The target is a TetR family transcriptional regulator.

Target sequence: MGRPRTFDIDAAVDRAMELFWRQGFEATSTEDLVGGLGIARGSLYKAFGSKEQLYALALRRYCQRHAVGLIEVLDRAEQVRPAIRAVLLELVEADLADPELGCLLVNAATERSAHPDTVQQVSRTMGQIESALAGALERARVRGEIAADKKPQELAQFLTTFLQGLRVMGKARADRAFLDNAVEVALGALD

Starting nanobody, numbered sequentially along the chain: EVQLVESGGGLVQPGGSLTLSCAASGFPSYLRVSAWYRQAPGKKRELVAYINSFGLAKYMDSVKGRFTISRDNAKNSVYLQMNSLRAEDTAVYYCAKVWYAYTLESDSLVDYWGQGTLVTVSS

Here is the predicted structure of the unmutated complex.
């Protein structure tokens, strides 16, 4: 359609993502979206359909950016322990810098547990992360970086779970020493 | 509207200095990592330096000790101070923003790029 467009769809989804990430689905009104995106109400509905549909796009955008970057780092890692450590500490830094945000995956799962499409998206993204961790740990075991009796699938399940708990504690304003200590103890599972 | 605007490029003699600036506007607050990349003629675009929200900076080996990345949060600006410039530093320099530093190894994961500013080092 050759409709004259006065706004960038991708930038609008990014702005919506920040609003939903910070405020949650329920607390973000249509007026907040209109004001935050800087577009007319009619344009919002024409482009996205509904608040629910815009939230789904925002959550998908978050999942794609978070999961793809993490998966690529793990897939390319020559040593799994330093790679996991770097990722976990970067997330600690992000949470210390702006604890209101936390992890949109955790926020979505807890706020919208009764909404199957949301839960499915969160579960799918967590599964992708878990699979990437298991693959990286399997390769590390094969090359002798971690002991032959380690179980990569179980370690991946633990680390996937730990990652989300770390984000919750960052959002709860745990200090750097707390978060760094937790990261080091978690990495000990690889020893 | 999301914008990254680079400035400060130009012609400089070997051993000279230049300061590049990147003014950012309209960015979501979660884009906390800023980076400078460069692309020399016929070469792949490469990471030069980055700085995170706490001011932790990292540099490629060939620029360590000569380049300094810094940020001014009040002005939403990032700077690259380039000293002791060499002919091999000639390139188009790009400002970039990403979510997390761990995505910087692939320029395909960069969330936003500036348009670039040319630095030419020649006598």
């Amino acid at each position: 359609m050759g409709r004259p467009r006065t706004f960038d769809i991708d930038a609008a989804v990014d702005r919506a993502m920040e609003l939903f990430w910070r405020q949650g689905f329920e607390a973000t009104s249509t007026e907040d979206l209109v004001g935050g995106l800087g577009i007319a109400r009619g344009s919002l509905y024409k482009a996205f359909g509904s608040k629910e549909q815009l939230y789904a796009l925002a959550l998908r955008r978050y999942c794609q950016r978070h999961a793809v970057g993490l998966i690529e780092v793990l897939d390319r890692a020559e040593q799994v322990r330093p790679a996991i450590r770097a990722v976990l500490l970067e997330l600690v830094e992000a949470d210390l810098a702006d604890p209101e945000l936390g992890c949109l995956l955790v926020n979505a799962a807890t706020e919208r547990s009764a909404h199957p499409d949301t839960v499915q998206q969160v579960s799918r993204t967590m599964g992708q992360i878990e699979s990437a961790l298991a693959g990286a740990l399997e390769r590390a075991r094969v090359r002798g970086e971690i002991a032959a009796d380690k179980k990569p699938q179980e370690l991946a399940q633990f680390l996937t779970t730990f990652l989300q708990g770390l984000r919750v504690m960052g959002k709860a304003r745990a200090d750097r020493a707390f978060l760094d200590n937790a990261v080091e103890v978690a990495l000990g599972a690889l020893d | 509207e999301v914008q990254l605007v680079e400035s400060g490029g130009g012609l400089v003699q070997p051993g000279g200095s230049l300061t590049l600036s990147c003014a950012a506007s309209g960015f979501p607050s979660y884009l906390r990592v800023s980076a400078w990349y460069r692309q020399a003629p016929g070469k792949k675009r490469e990471l030069v330096a980055y700085i995170n929200s706490f001011g932790l900076a990292k540099y490629m080996d060939s620029v360590k000790g000569r380049f300094t990345i810094s940020r001014d949060n009040a002005k939403n600006s990032v700077y690259l101070q380039m000293n002791s410039l060499r002919a091999e530093d000639t390139a188009v320099y790009y400002c970039a923003k990403v979510w997390y530093a761990y995505t910087l190894e692939s320029d395909s994961l960069v969330d936003y790029w500036g348009q670039g500013t040319l630095v030419t080092v020649s006598s």

All structures and effects on binding described here were computed by a prediction model rather than measured.

The first variant changed the binder's Arg32 to Lys in CDR1, where the arginine had only grazed the target's Ala94, Ala97, Asp98 and Leu101. In this variant, predicted binding was about as strong as in the starting sequence, which remained the working design. The lysine formed a salt bridge with target Asp98, suggesting that either positive side chain could serve here.

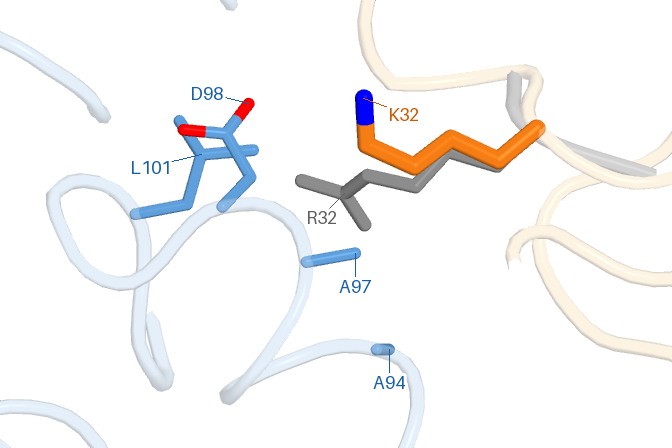
Arg32 to Lys, with the old side chain in gray, the new one in orange, and target Ala94, Ala97, Asp98 and Leu101 in blue. In every panel, a dashed line is a polar contact in that particular model; only those that persist from model to model count as bonds in the text.

Gly26 to Trp replaced a CDR1 residue whose backbone hydrogen-bonded to target Arg15. For predicted binding, the change was inconsequential, and it was not kept. The tryptophan lay against Arg15 without the hydrogen bond, perhaps an even trade.

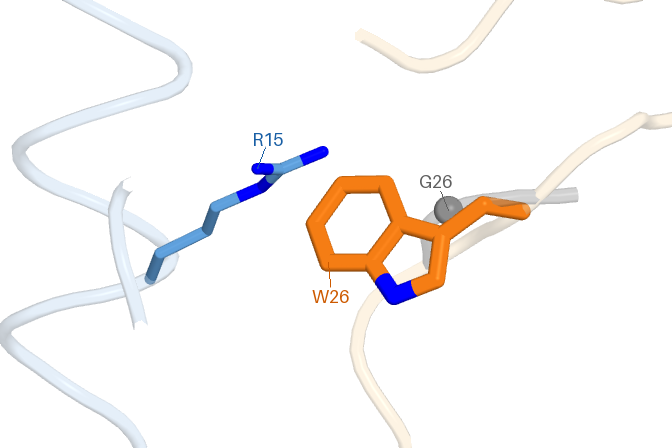
Gly26 to Trp, shown with target Arg15.

In CDR3, Ala101 to Asn altered a residue whose backbone hydrogen-bonded to target Glu90. Relative to the working design, it made the nanobody a poorer predicted binder, so alanine stayed. The model could not place this variant reliably; possibly the close backbone approach left little room for a larger side chain.

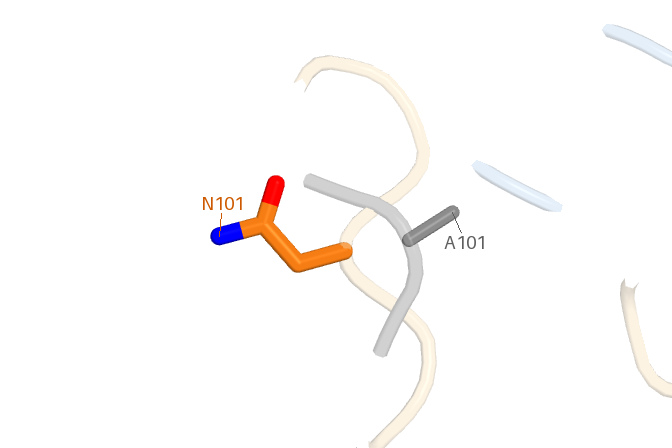
Ala101 to Asn, with the earlier binder overlaid on the variant's pose.

Arg32 to Thr returned to the arginine lying loosely beside target Asp98. Should the binder carry this change, its affinity would be expected to fall, and it was set aside. The pose was uncertain, but since lysine had been tolerated, threonine probably lacked the necessary charge or reach.

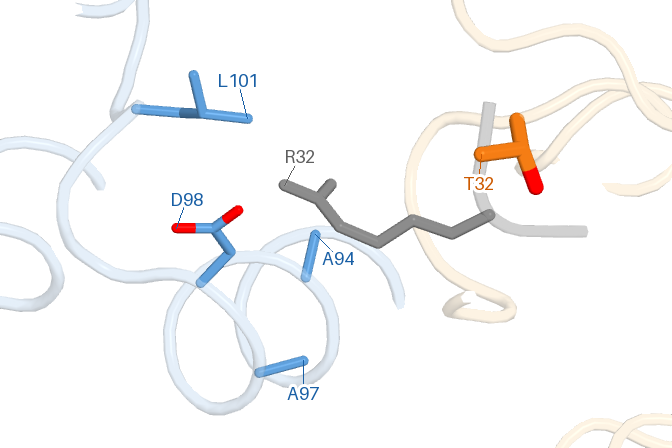
Arg32 to Thr, shown with target Ala94, Ala97, Asp98 and Leu101.

The next variant paired Gly26 to Thr with Tyr100 to Lys. The glycine had bonded to target Arg15, while the CDR3 tyrosine had rested on target Glu90, Leu91 and Ala94. Following these changes, the modelled complex showed impaired binding, and neither was kept. No dependable structure emerged. Losing the ring's broad packing surface was a plausible cause, though neither change was tested alone.

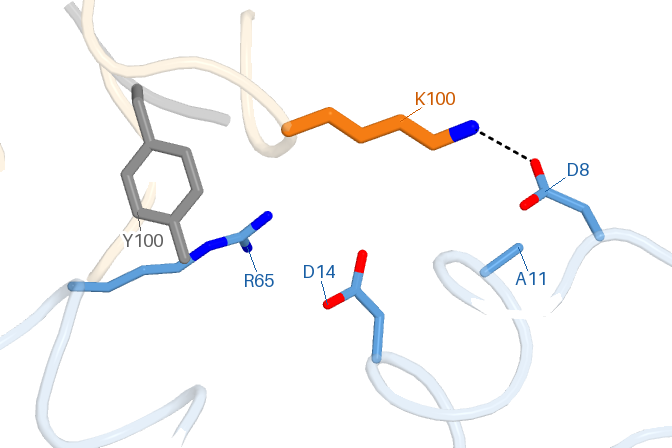
Tyr100 to Lys, with the earlier binder overlaid on the variant's pose beside target Asp8, Ala11, Asp14 and Arg65.

Arg32 to Ser, near target Asp98, came with Tyr112 to Phe, at a CDR3 residue that had hydrogen-bonded to target Asp14. In this variant, the predicted hold on the target was weaker than in the working design, and the pair was dropped. Its geometry was unresolved, so the missing charge, the missing tyrosine hydroxyl or both could have been responsible.

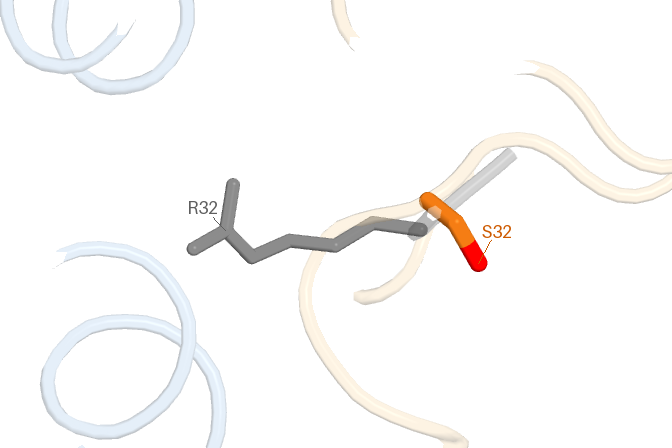
Arg32 to Ser, with the earlier binder overlaid on the variant's pose.

Ser29 to Ala in CDR1 was combined with Asn52 to Ser in CDR2. Ser29 had hydrogen-bonded to target Glu18 and Arg22, whereas Asn52 had no consistent partner. For predicted binding, the combination was harmful, and it was left behind. Removing the Ser29 hydroxyl may have cost polar contacts, but with paired changes and no trustworthy pose, that remained a guess.

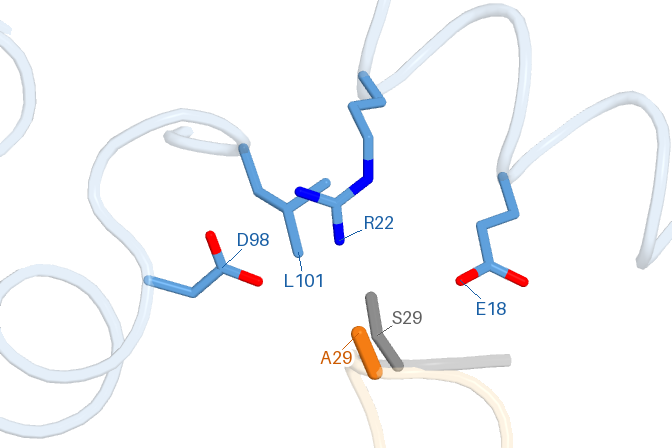
Ser29 to Ala, shown with target Glu18, Arg22, Asp98 and Leu101.

Trp99 to Lys replaced a CDR3 ring nestled against target Met17, Trp21, Tyr62 and Arg65. Compared with the working design, this made a poorer binder in the model, so tryptophan stayed. The new contacts could not be trusted, but a flexible, positive side chain seemed ill suited to a largely nonpolar patch bordered by an arginine.

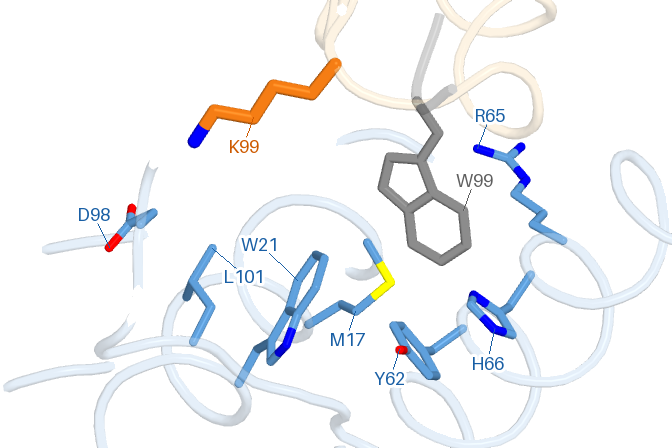
Trp99 to Lys, shown with target residues including Met17, Trp21, Tyr62 and Arg65.

Arg32 to Phe was tried with Phe54 to Tyr. The arginine had sat near target Asp98, and Phe54, in CDR2, had leaned on target Glu93, Leu96 and Ala97. With both changes, affinity was expected to fall, and the working design stood. The variant had no clear placement. The result fit a preference for positive charge at binder position 32, although the tyrosine could also have contributed.

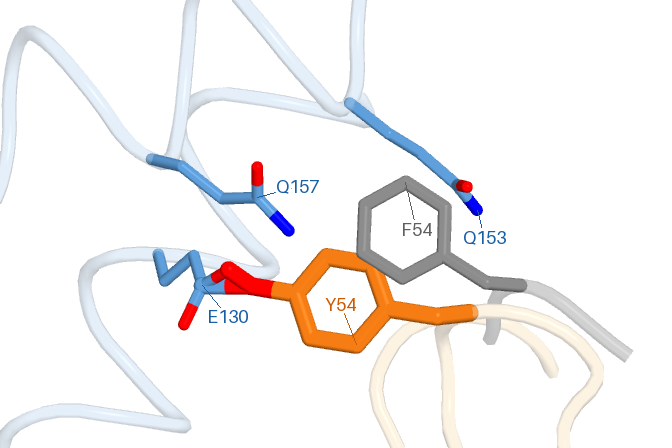
Phe54 to Tyr, with the earlier binder overlaid on the variant's pose beside target Glu130, Gln153 and Gln157.

Phe54 to Ser put a small polar residue in place of that same ring on target Glu93, Leu96 and Ala97. Following the change, the complex showed greatly improved predicted binding, and this became the working design. The serine touched and hydrogen-bonded to Glu93, while binder Tyr102 gained contact with target Leu91. A compact hydrogen-bond donor apparently suited this acidic spot better than a bulky ring.

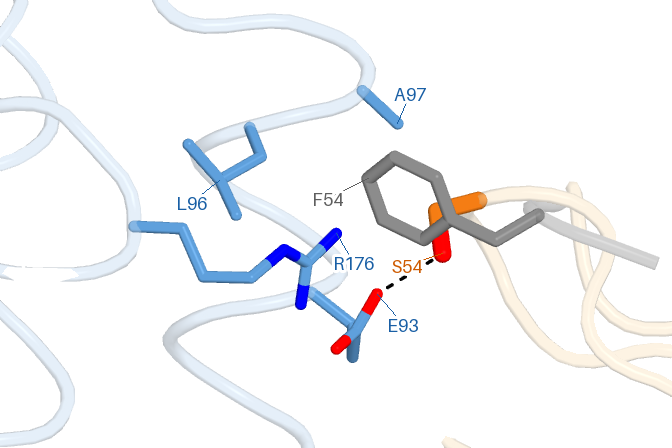
Phe54 to Ser, shown with target Glu93, Leu96, Ala97 and Arg176.

Tyr30 to Phe took the hydroxyl off a CDR1 residue that had bonded to the backbone of target Asp14 and packed against Met17, Glu18 and Trp21. In this variant, computed binding was about as strong as in the working design, which was retained. Phenylalanine kept the packing and also touched Asp14, so the hydrogen bond appeared dispensable.

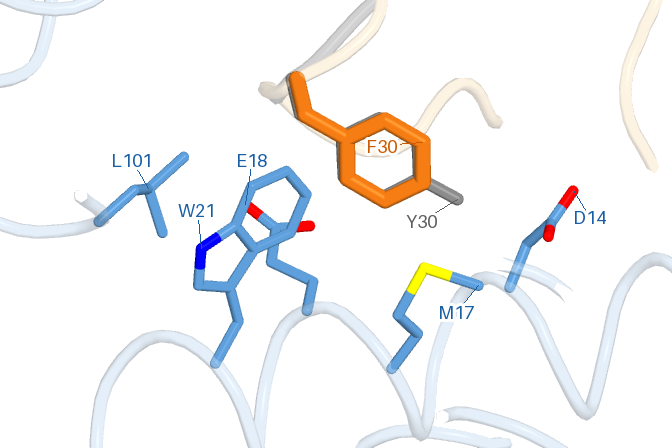
Tyr30 to Phe, shown with target Asp14, Met17, Glu18, Trp21 and Leu101.

Val33 to Arg in CDR1 accompanied Ser108 to Thr in CDR3. The valine had just brushed target Glu90, and the serine had no stable contact. For predicted binding, the pair was very harmful and was discarded. Arg33 formed a salt bridge with Glu90, Thr108 remained unengaged, and binder Tyr102 lost contact with target Leu91. Those contacts hardly explained so large a drop, though accommodating a long, charged residue may have cost more than the bridge repaid.

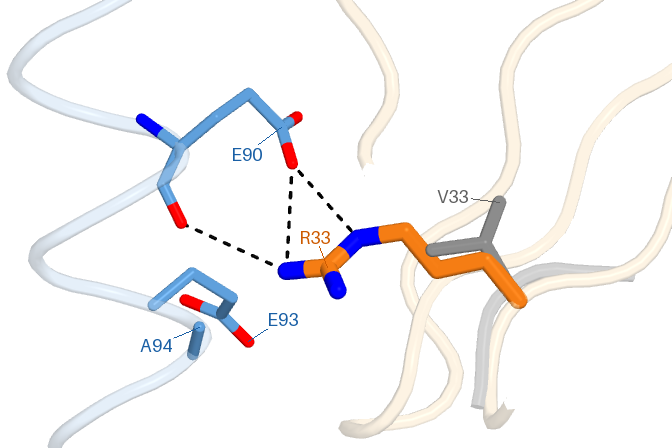
Val33 to Arg, shown with target Glu90, Glu93 and Ala94.

Ser106 to Tyr enlarged a CDR3 residue that had skimmed target Glu72 and Arg76. Relative to the working design, it made the nanobody a better predicted binder and was carried forward. The ring settled on target Val73 and Arg76, and binder Ser108 gained a hydrogen bond to Arg76. These additions seemingly outweighed the loss of binder Ser29's backbone bond to target Glu18 and binder Tyr102's contact with target Leu91.

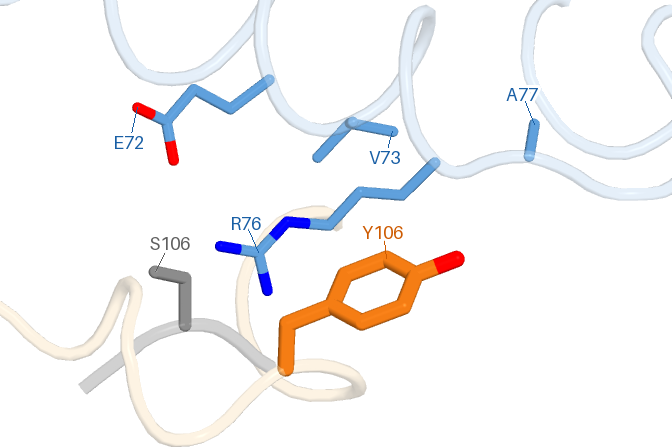
Ser106 to Tyr, shown with target Glu72, Val73, Arg76 and Ala77.

Pro28 to Ile and Tyr30 to Thr were made together in CDR1. The proline had lightly touched target Glu18, and the tyrosine had covered target Met17, Glu18 and Trp21. With this pair, affinity was expected to rise, and both joined the working design. Ile28 stayed peripheral, while Thr30 hydrogen-bonded to Glu18 and still met Trp21. Binder Trp99 left target Met17, Trp21 and Tyr62, as binder Tyr100 and Leu109 picked up target His66 and Arg76, respectively. The benefit may have come from this wider adjustment, and neither change could be credited alone.

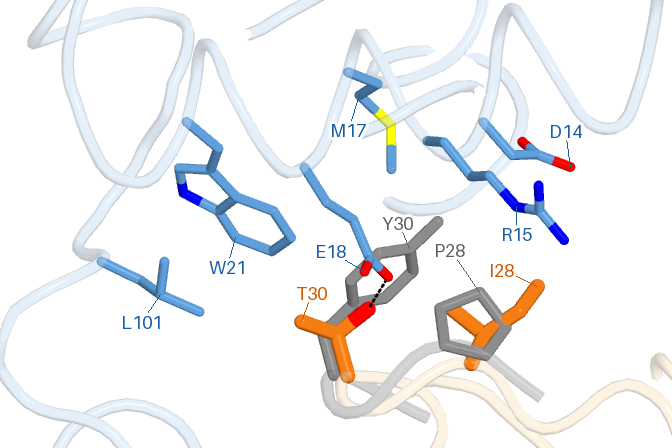
Tyr30 to Thr and Pro28 to Ile, shown with target residues including Met17, Glu18 and Trp21.

Thr30 to Leu was paired with Ser108 to Tyr. The threonine had engaged target Glu18 and Trp21, and the serine had bonded to target Arg76. Following these changes, the modelled complex showed severely impaired binding, and neither was adopted. Tyr108 hydrogen-bonded to target Glu72 and Arg76, but Leu30 found no lasting partner and the binder shifted. Its Arg32 lost a salt bridge to target Asp98, and its Ser53 came off target Glu93 and Ala94. New contacts from binder Phe27 and Leu31 apparently could not compensate.

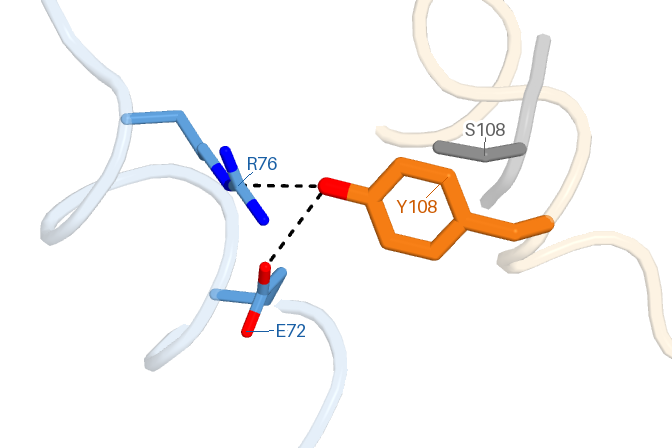
Ser108 to Tyr, shown with target Glu72 and Arg76.

Tyr102 to His and Leu109 to Asp both lay in CDR3. The tyrosine had sat among target Leu70, Val73, Ala86, Val87, Glu90 and Leu91, and the leucine against target Glu72 and Arg76. In this variant, predicted binding was far weaker than in the working design, so it was rejected. No reliable pose was found. Histidine may have filled the hydrophobic patch poorly, and aspartate may have been repelled by Glu72.

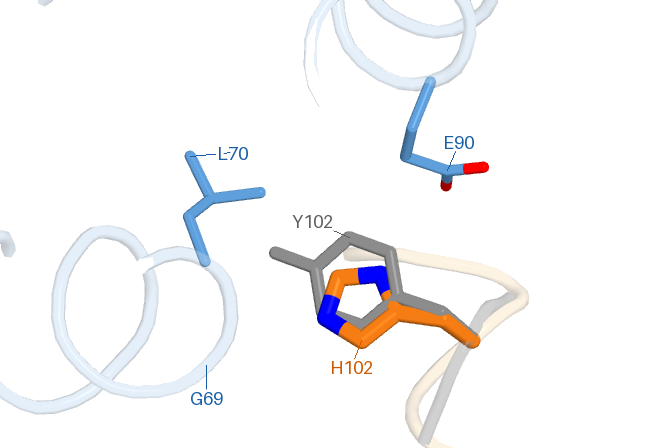
Tyr102 to His, with the earlier binder overlaid on the variant's pose beside target Gly69, Leu70 and Glu90.

The best design overall carried Pro28 to Ile, Tyr30 to Thr, Phe54 to Ser and Ser106 to Tyr. Its interface was confidently modelled, and its predicted binding was far better than that of the starting nanobody.

Final sequence: EVQLVESGGGLVQPGGSLTLSCAASGFISTLRVSAWYRQAPGKKRELVAYINSSGLAKYMDSVKGRFTISRDNAKNSVYLQMNSLRAEDTAVYYCAKVWYAYTLEYDSLVDYWGQGTLVTVSS

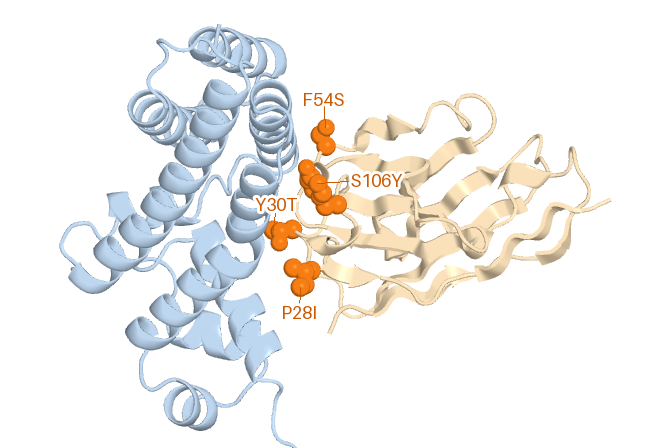
The final complex, with the target in pale blue, the binder in pale orange and side chains that differ from the start as orange spheres.

For this target, the predictions favored a CDR3 that laid aromatic rings against the helices: Trp99 on target Arg65 and His66, Tyr100 on target His66, Glu90, Leu91 and Ala94, Tyr102 in the hydrophobic patch around target Leu70 and Val87, and Tyr106 on target Val73 and Arg76. A small Ala101 bonded through its backbone to target Glu90, and Leu109 added packing. Around that core they favored small hydroxyl side chains, with Thr30 facing target Glu18, Ser53 and Ser54 facing target Glu90 and Glu93, and Ser108 facing target Arg76, plus a positive residue at position 32 near target Asp98.

Single changes argued against Phe at binder position 54, Thr at 32, Lys at 99 and Asn at 101. Paired changes cautioned, less directly, against charged or more polar replacements at 100, 102 and 109, against Leu at 30, and against extra bulk at 33 or 108, even when it brought a new salt bridge or hydrogen bond.